# Fitting a helical minibinder to an ABM domain

The target was an ABM domain-containing protein from Rikenellaceae, of which the sequence here may be a single domain. Its binding site comprised two helical stretches and an adjoining loop.

Target sequence: MITIVARNVIREGKQEDFLKAVQPLIEASRAECGNVFYDLYEDVADSRAFCFIERWADEEAVAAHNASPHFRAWTAAKAEFVEAGTVARYRQR

Starting binder, 63 residues: GEEEVEEEIERIMRENPPAAILFRALFRYLVEEVGLSPEEALEYAKLFLEEGKEYARRLRRLQ

In silico complex, binder last:
């Protein structure tokens, strides 16, 4: 099990556009083989900060997601919405 | 044809500004990486915008 925590700080005024743009990405990702969950969270103290928390069955599932057309499309579009971000990967113990 | 596909892409981008860049990038990857015809890629990209789970199921069946 691999857990991904992807924190994104959204450009001022782009929050609603970001949420609308990623909803199809979330739905598609949840339907991928090997996805356990794919959820978006908003920071309770910072209205511009959002976090994708994802769980995948194994490294192969993560690699397939990273190669998917919808993820690559998100990567190409990301700068329009996101001014800063980090990604961390965790193995479940 | 391709001309009709291009016109439909432009319409979708005008009508869906939040998702326009994502939609256009997805269409490109579906043609270039997955190998779909422009007409097929348009169908998939529209399905992605409308019903992402079904898009993913159909895409998986291609691979």
């Amino acid at each position: 099990m691999i857990t991904i925590v992807a924190r994104n700080v959204i450009r001022e005024g782009k929050q609603e556009d970001f949420l609308k743009a990623v909803q199809p990405l979330i739905e598609a990702s949840r339907a991928e083989c090997g996805n356990v969950f794919y959820d978006l969270y908003e920071d309770v103290a910072d209205s511009r900060a959002f976090c994708f928390i994802e769980r995948w069955a194994d490294e192969e599932a993560v690699a397939a997601h990273n190669a998917s057309p919808h993820f690559r499309a998100w990567t190409a579009a990301k700068a329009e919405f996101v001014e800063a971000g980090t990604v961390a990967r965790y193995r479940q113990r | 044809g391709e001309e009709e596909v291009e016109e439909e892409i432009e319409r979708i981008m005008r009508e869906n500004p939040p998702a326009a860049i994502l939609f256009r990038a997805l269409f490109r990857y579906l043609v270039e990486e997955v190998g779909l015809s422009p007409e097929e890629a348009l169908e998939y990209a529209k399905l992605f915008l409308e019903e992402g789970k079904e898009y993913a199921r159909r895409l998986r069946r291609l691979q």

On the target, one stretch ran from Lys14 to Ala31, the loop contributed Glu32 and Cys33, and the other stretch ran from Pro69 to Phe81. The binder met them with helices 2, 3 and 4.

All structures and binding effects described here were computed, and none was measured. Each step made one or more swaps in the reference, the best binder so far. Swapped residues always belong to the binder, and the partners they contact belong to the target.

## Around the target's Pro69 and His70

The first step, Y55R, replaced a helix 4 tyrosine that lay against Ala28 and His70 and hydrogen-bonded to the latter. The variant's predicted affinity sank far below the reference, and no reliable bound structure emerged. A flexible, charged arginine was probably a poor substitute for the flat phenol ring.

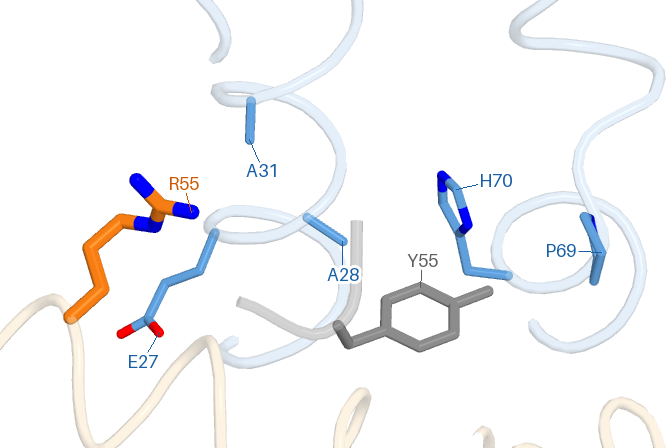
Y55R is overlaid on the reference pose near target Ala28 and His70, with the old side chain gray, the new one orange and target residues blue. These views use one predicted model apiece and draw its polar contacts as dashes; the discussion ignores those that don't recur across predictions.

E33W/F48L changed Glu33 in helix 2, which formed a salt bridge with Arg72, and Phe48 in helix 3, which rested on Pro24, Leu25, Ala28 and His70. The pair was predicted to weaken binding greatly. Its placement became uncertain, and either the lost charge or the lost ring could have been responsible.

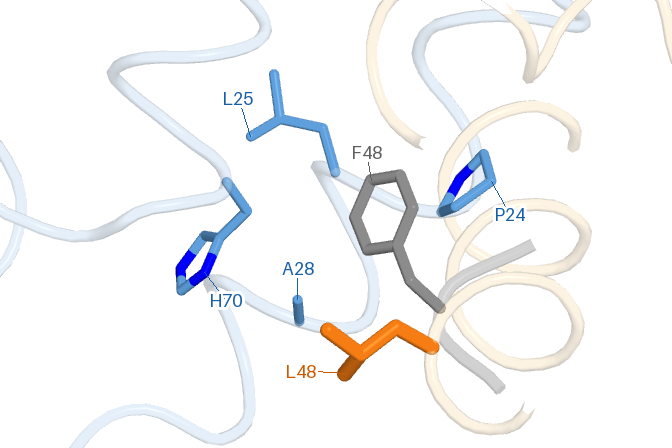
F48L is overlaid on the reference pose beside target Pro24, Leu25, Ala28 and His70.

L26F enlarged a helix 2 leucine that touched Pro69. The modelled complex bound much less tightly and had no dependable geometry. Both side chains are hydrophobic, so the likely difficulty was fitting a rigid ring into space suited to leucine.

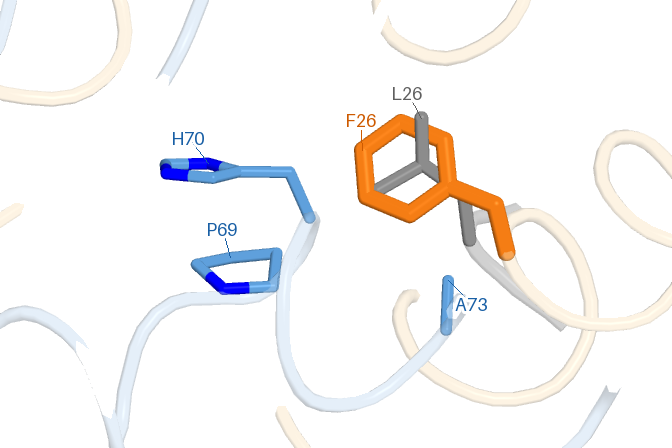
L26F is shown with target Pro69, His70 and Ala73.

L30F/Y55W enlarged Leu30, another helix 2 partner of Pro69, together with Tyr55 beside His70. The model indicated a severely weakened interface and could not place the binder with confidence. Crowding was plausible at either position.

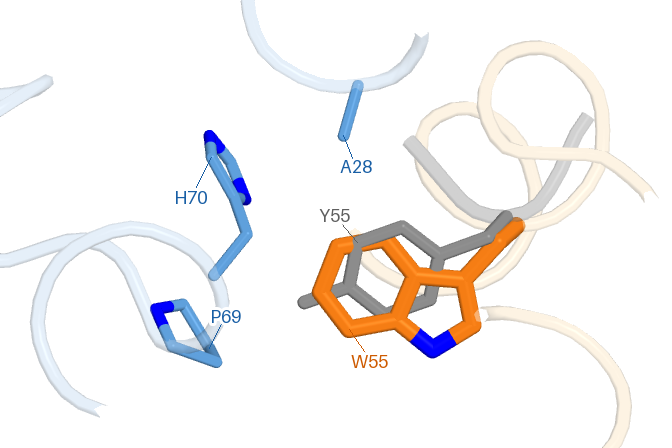
Y55W is shown with target Ala28, Pro69 and His70.

## Helices 3 and 4 along the target's Pro24 to Cys33

L49V/E51R altered Leu49 in helix 3 and Glu51 in the following loop, which only grazed Pro24 and Glu27, respectively. The variant showed essentially no change in predicted affinity and was not kept. Both new residues remained peripheral, which may explain why even a charge reversal near Glu27 brought no benefit. Elsewhere, binder Pro18 and Leu22 gained contacts, while Glu33 lost its salt bridge.

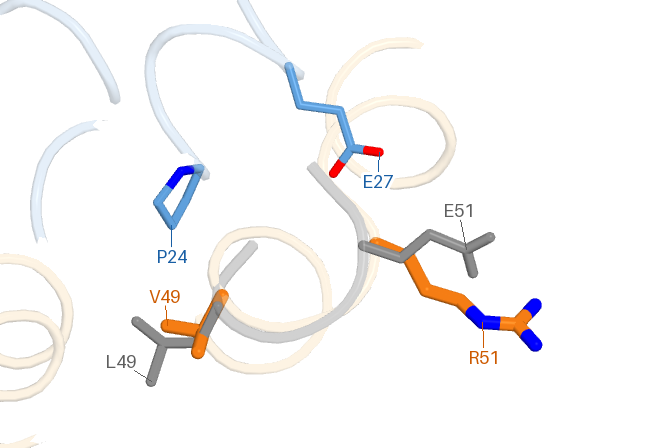
L49V/E51R is shown with target Pro24 and Glu27.

A56W replaced a small helix 4 residue that touched Ala28. The swap was predicted to enhance affinity, and the variant became the reference. The indole reached Ala31, Glu32, Pro69 and His70, apparently bridging the two stretches of the site. The gain came despite the loss of the Glu33 salt bridge and of packing between binder Arg60 and target Cys33.

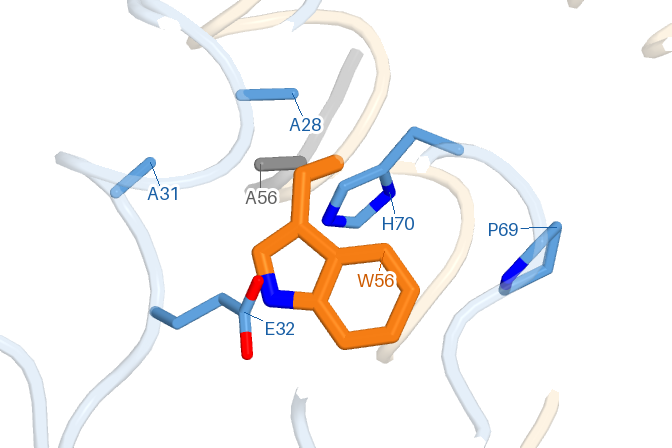
A56W is shown with target Ala31, Glu32, Pro69 and His70.

F27Y/W56A added a hydroxyl to Phe27 in helix 2, which had no lasting target contact, and removed the bridging indole. Predicted affinity stayed about level, so the reference was retained. Tyr27 remained off the interface, Ala56 touched only Ala31, and binder Arg60 regained Cys33. The contacts did not explain the tie, which cautioned against treating Trp56 as indispensable.

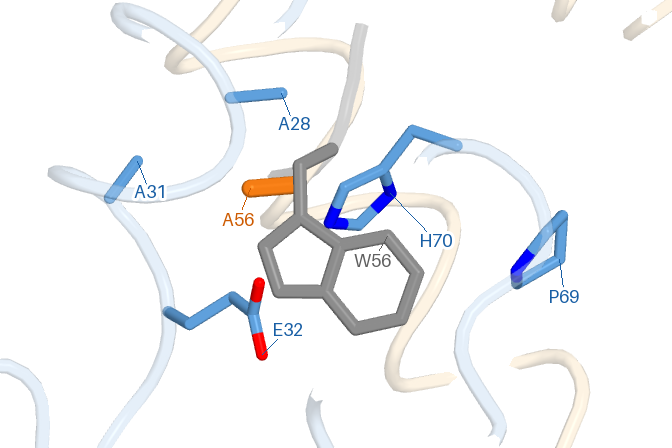
W56A is shown with target Ala31, Glu32, Pro69 and His70.

Y55W, now on its own, replaced a tyrosine that touched Ala28 and His70 and in this reference also hydrogen-bonded to the histidine's backbone. It was predicted to weaken binding sharply, leaving no trustworthy arrangement. An aromatic ring alone was evidently insufficient, and tyrosine's size and hydroxyl position probably both mattered.

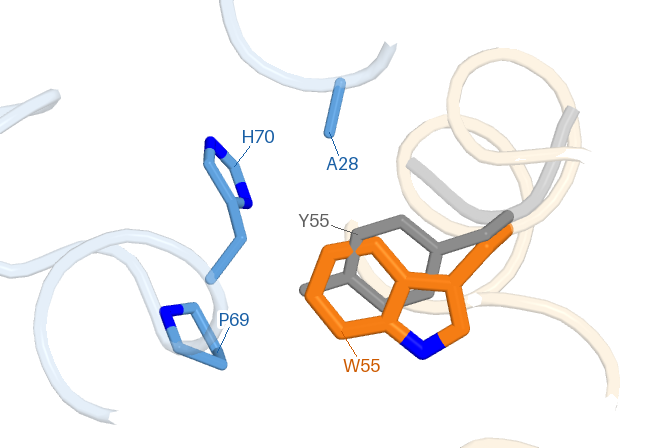
Y55W is shown beside target Ala28, Pro69 and His70.

L59V shortened a helix 4 leucine that lay on Pro69. The complex was expected to bind less tightly. Valine scarcely reached the proline, and its β-branched shape also suits a helix less well, so either effect could have contributed.

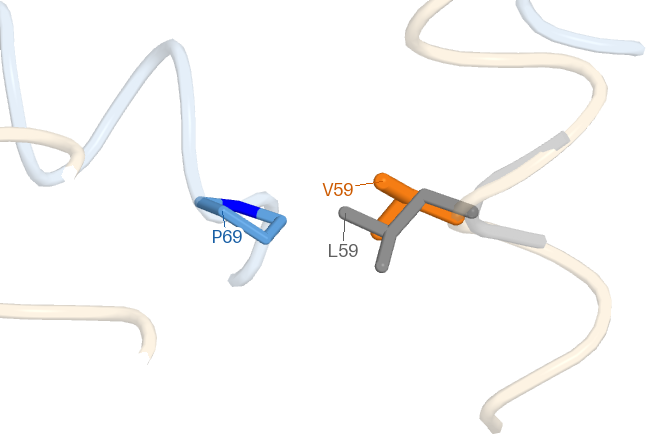
L59V is shown with target Pro69.

F48V/G52K shrank the ring over Pro24, Leu25, Ala28 and His70 and added a side chain to Gly52 in helix 4, whose backbone hydrogen-bonded to Glu27. The modelled interface was far weaker, with no settled binding mode. Valine may have left a cavity, or lysine may have obstructed a close approach.

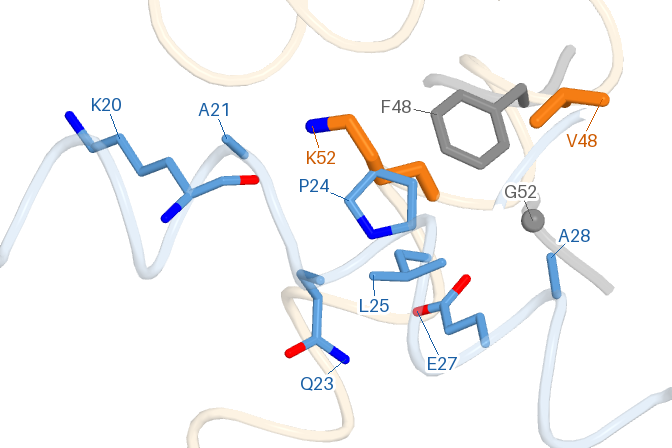
F48V/G52K is overlaid on the reference pose near target Pro24, Leu25, Glu27 and Ala28.

## Both flanks of the site

P18G/L22Q changed two helix 2 residues, Pro18 against Asp17 and Leu22 against Trp74. The variant showed a large loss in predicted affinity and could not be positioned reliably. Glycine may have loosened the start of the helix, while glutamine brought a polar amide to a nonpolar patch.

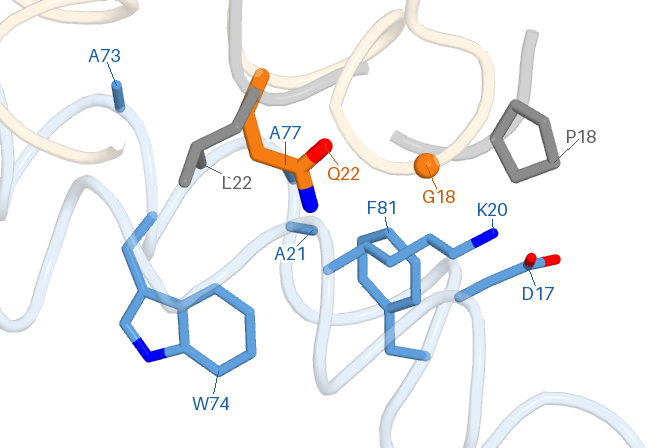
P18G/L22Q is overlaid on the reference pose near target Asp17, Ala21 and Trp74.

W56M/R60K replaced the indole spanning Ala31, Glu32, Pro69 and His70, along with a helix 4 arginine that brushed Ala31 and Cys33. The change was predicted to reduce affinity. Methionine reached Ala28 but gave up Pro69, and Lys60 stayed marginal. Binder Lys53 also left Glu27 and Ala31, and Ile21 left Ala77, suggesting a looser fit overall.

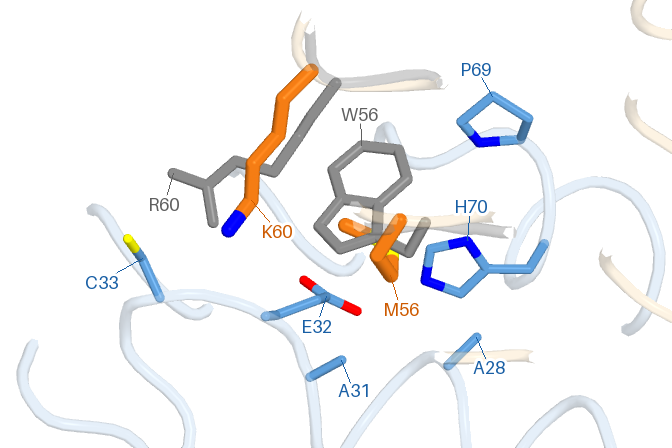
W56M/R60K is shown with target Ala28, Ala31, Glu32, Cys33, Pro69 and His70.

G52W put the largest side chain in place of the glycine whose backbone bonded to Glu27. Predicted affinity fell far below the reference, and no convincing complex was obtained. Since this swap stood alone, it suggested that helix 4 passed too close to the target here to admit bulk.

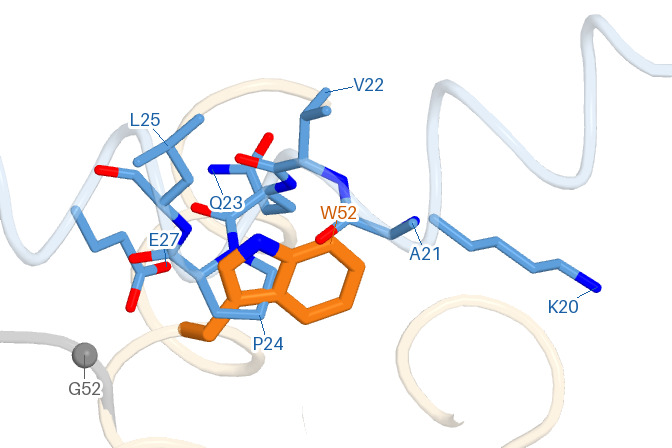
G52W is overlaid on the reference pose near target Pro24, Leu25 and Glu27.

Y55M/W56T removed the neighboring helix 4 rings, both of which touched His70. The pair was predicted to weaken binding greatly. Met55 still met His70 but made no hydrogen bond. Thr56 bonded to the Ala28 backbone and touched Ala31 and Glu32, but missed Pro69 and His70. The new bond apparently could not repay these losses.

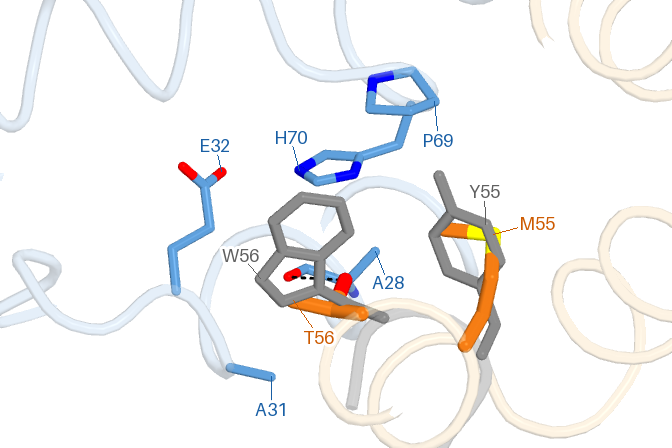
Y55M/W56T is shown with target Ala28, Ala31, Glu32, Pro69 and His70.

L30E/Y55L changed Leu30 on Pro69 and Tyr55 on Ala28 and His70. The predicted complex bound far less tightly, and its structure was uncertain. Glutamate put a charge beside a nonpolar ring, and leucine could not supply tyrosine's hydrogen bonds, so both were plausible causes.

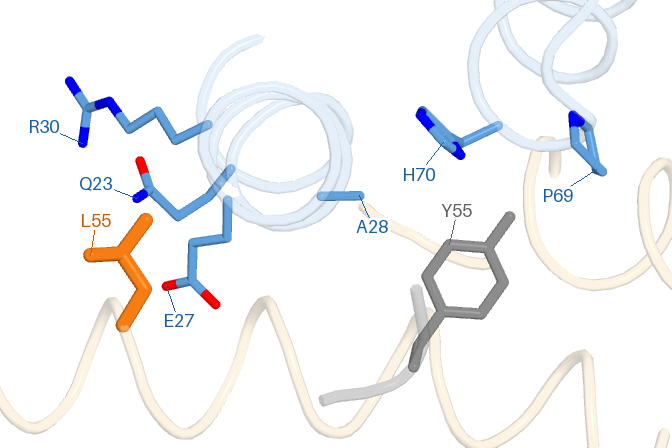
Y55L is overlaid on the reference pose near target Ala28, Pro69 and His70.

## Helix 2 along the target's Pro69 to Phe81

M13R/L22M changed Met13 in helix 1, which had no persistent target contact, and Leu22 against Trp74. The model indicated a stronger interface, and both swaps were carried forward. Arg13 stayed clear of the target, while Met22 kept Trp74 and added Ala21. Binder Pro18 also gained Ala21 and Phe81. Methionine's flexibility may have improved the fit, although neither swap was tested alone.

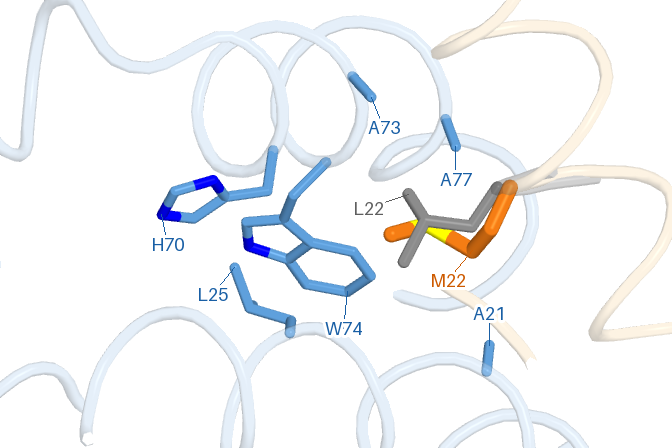
L22M is shown with target Ala21 and Trp74.

M22F/W56L replaced that methionine on Ala21 and Trp74, and the indole on Ala31, Glu32, Pro69 and His70. The variant showed a loss in predicted affinity. Phe22 lay on Ala73, Trp74 and Ala77, while Leu56 kept only Ala31 and Glu32. Binder Pro18 lost Asp17, Lys20 and Ala21 as Asn16 engaged Asp17. Either swap could have upset the fit.

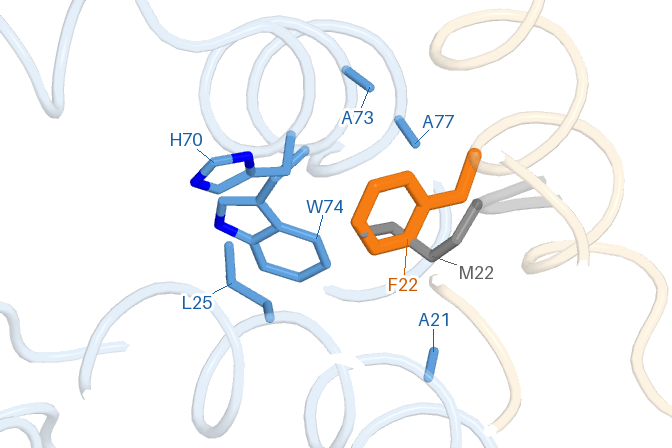
M22F is shown with target Ala21, Ala73, Trp74 and Ala77.

F27Y/Y29G changed two helix 2 residues, the noncontacting Phe27 and Tyr29, which lay on Pro69 and Arg72. The pair was predicted to enhance affinity and became the reference. Neither new residue held a steady target contact. However, Asn16 in a binder loop hydrogen-bonded to the Asp17 backbone, and Pro18 shifted toward Glu80. Removing the ring may have let the helix settle differently, but similar Asn16 contacts had accompanied a loss in the previous step, so the cause remained unclear.

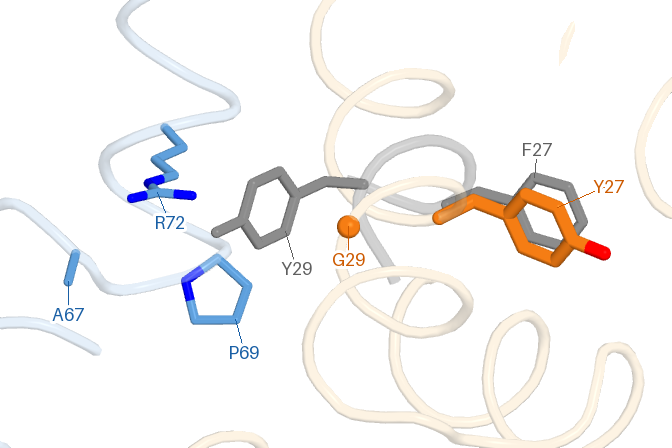
F27Y/Y29G is shown with target Ala67, Pro69 and Arg72.

M22K/L59F changed Met22, by then resting on Ala73, Trp74 and Ala77, and Leu59, by then only skimming Pro69. Predicted affinity dropped far below the reference, with no credible bound arrangement. Burying lysine's charge was probably costly, and phenylalanine may have crowded the proline.

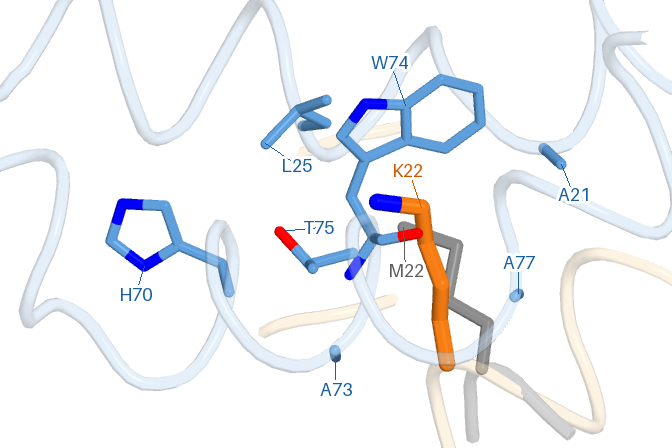
M22K is overlaid on the reference pose near target Ala73, Trp74 and Ala77.

## What the target wants from a binder

The best design carried M13R/L22M/F27Y/Y29G/A56W. It was predicted to bind far better than the starting binder, and its interface was modelled with confidence.

Final sequence: GEEEVEEEIERIRRENPPAAIMFRALYRGLVEEVGLSPEEALEYAKLFLEEGKEYWRRLRRLQ

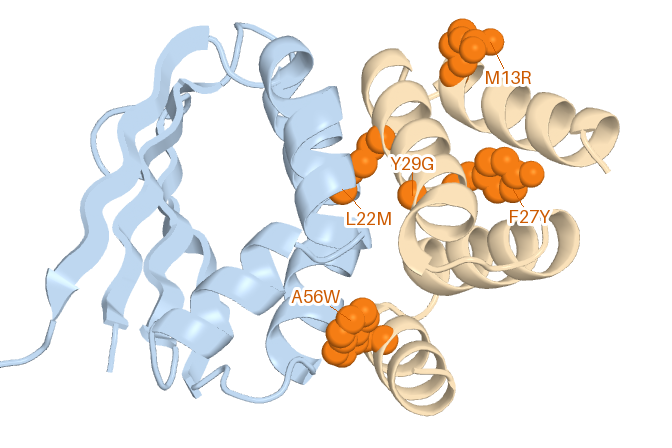
The final complex is shown with the target pale blue, the binder pale orange and the side chains that differ from the start as orange spheres.

The predictions favored a largely nonpolar interface centered on the target's Ala28, Pro69 and His70. On the binder, they most clearly favored Tyr55 for packing and hydrogen bonding to His70, Gly52 for a close approach to Glu27, and leucine at positions 26 and 59 near Pro69. Trp56 helped by reaching from the target's loop to His70, although alanine was tolerated alongside Tyr27.

Evidence from paired swaps, which was less direct, favored keeping the binder's Phe48 over Pro24 and Leu25, Leu30 on Pro69, and a flexible hydrophobic residue such as Met22 against Trp74, with Pro18 nearby. Binder positions 49 and 51 appeared tolerant, and the Tyr29 ring was dispensable. The Glu33 salt bridge to target Arg72 was present in the final model but seemed optional.

The predictions argued against replacing Tyr55, adding bulk at binder positions 26 or 52, or shortening Leu59. More tentatively, they disfavored shrinking Phe48 or placing polar or charged side chains at positions 22 and 30.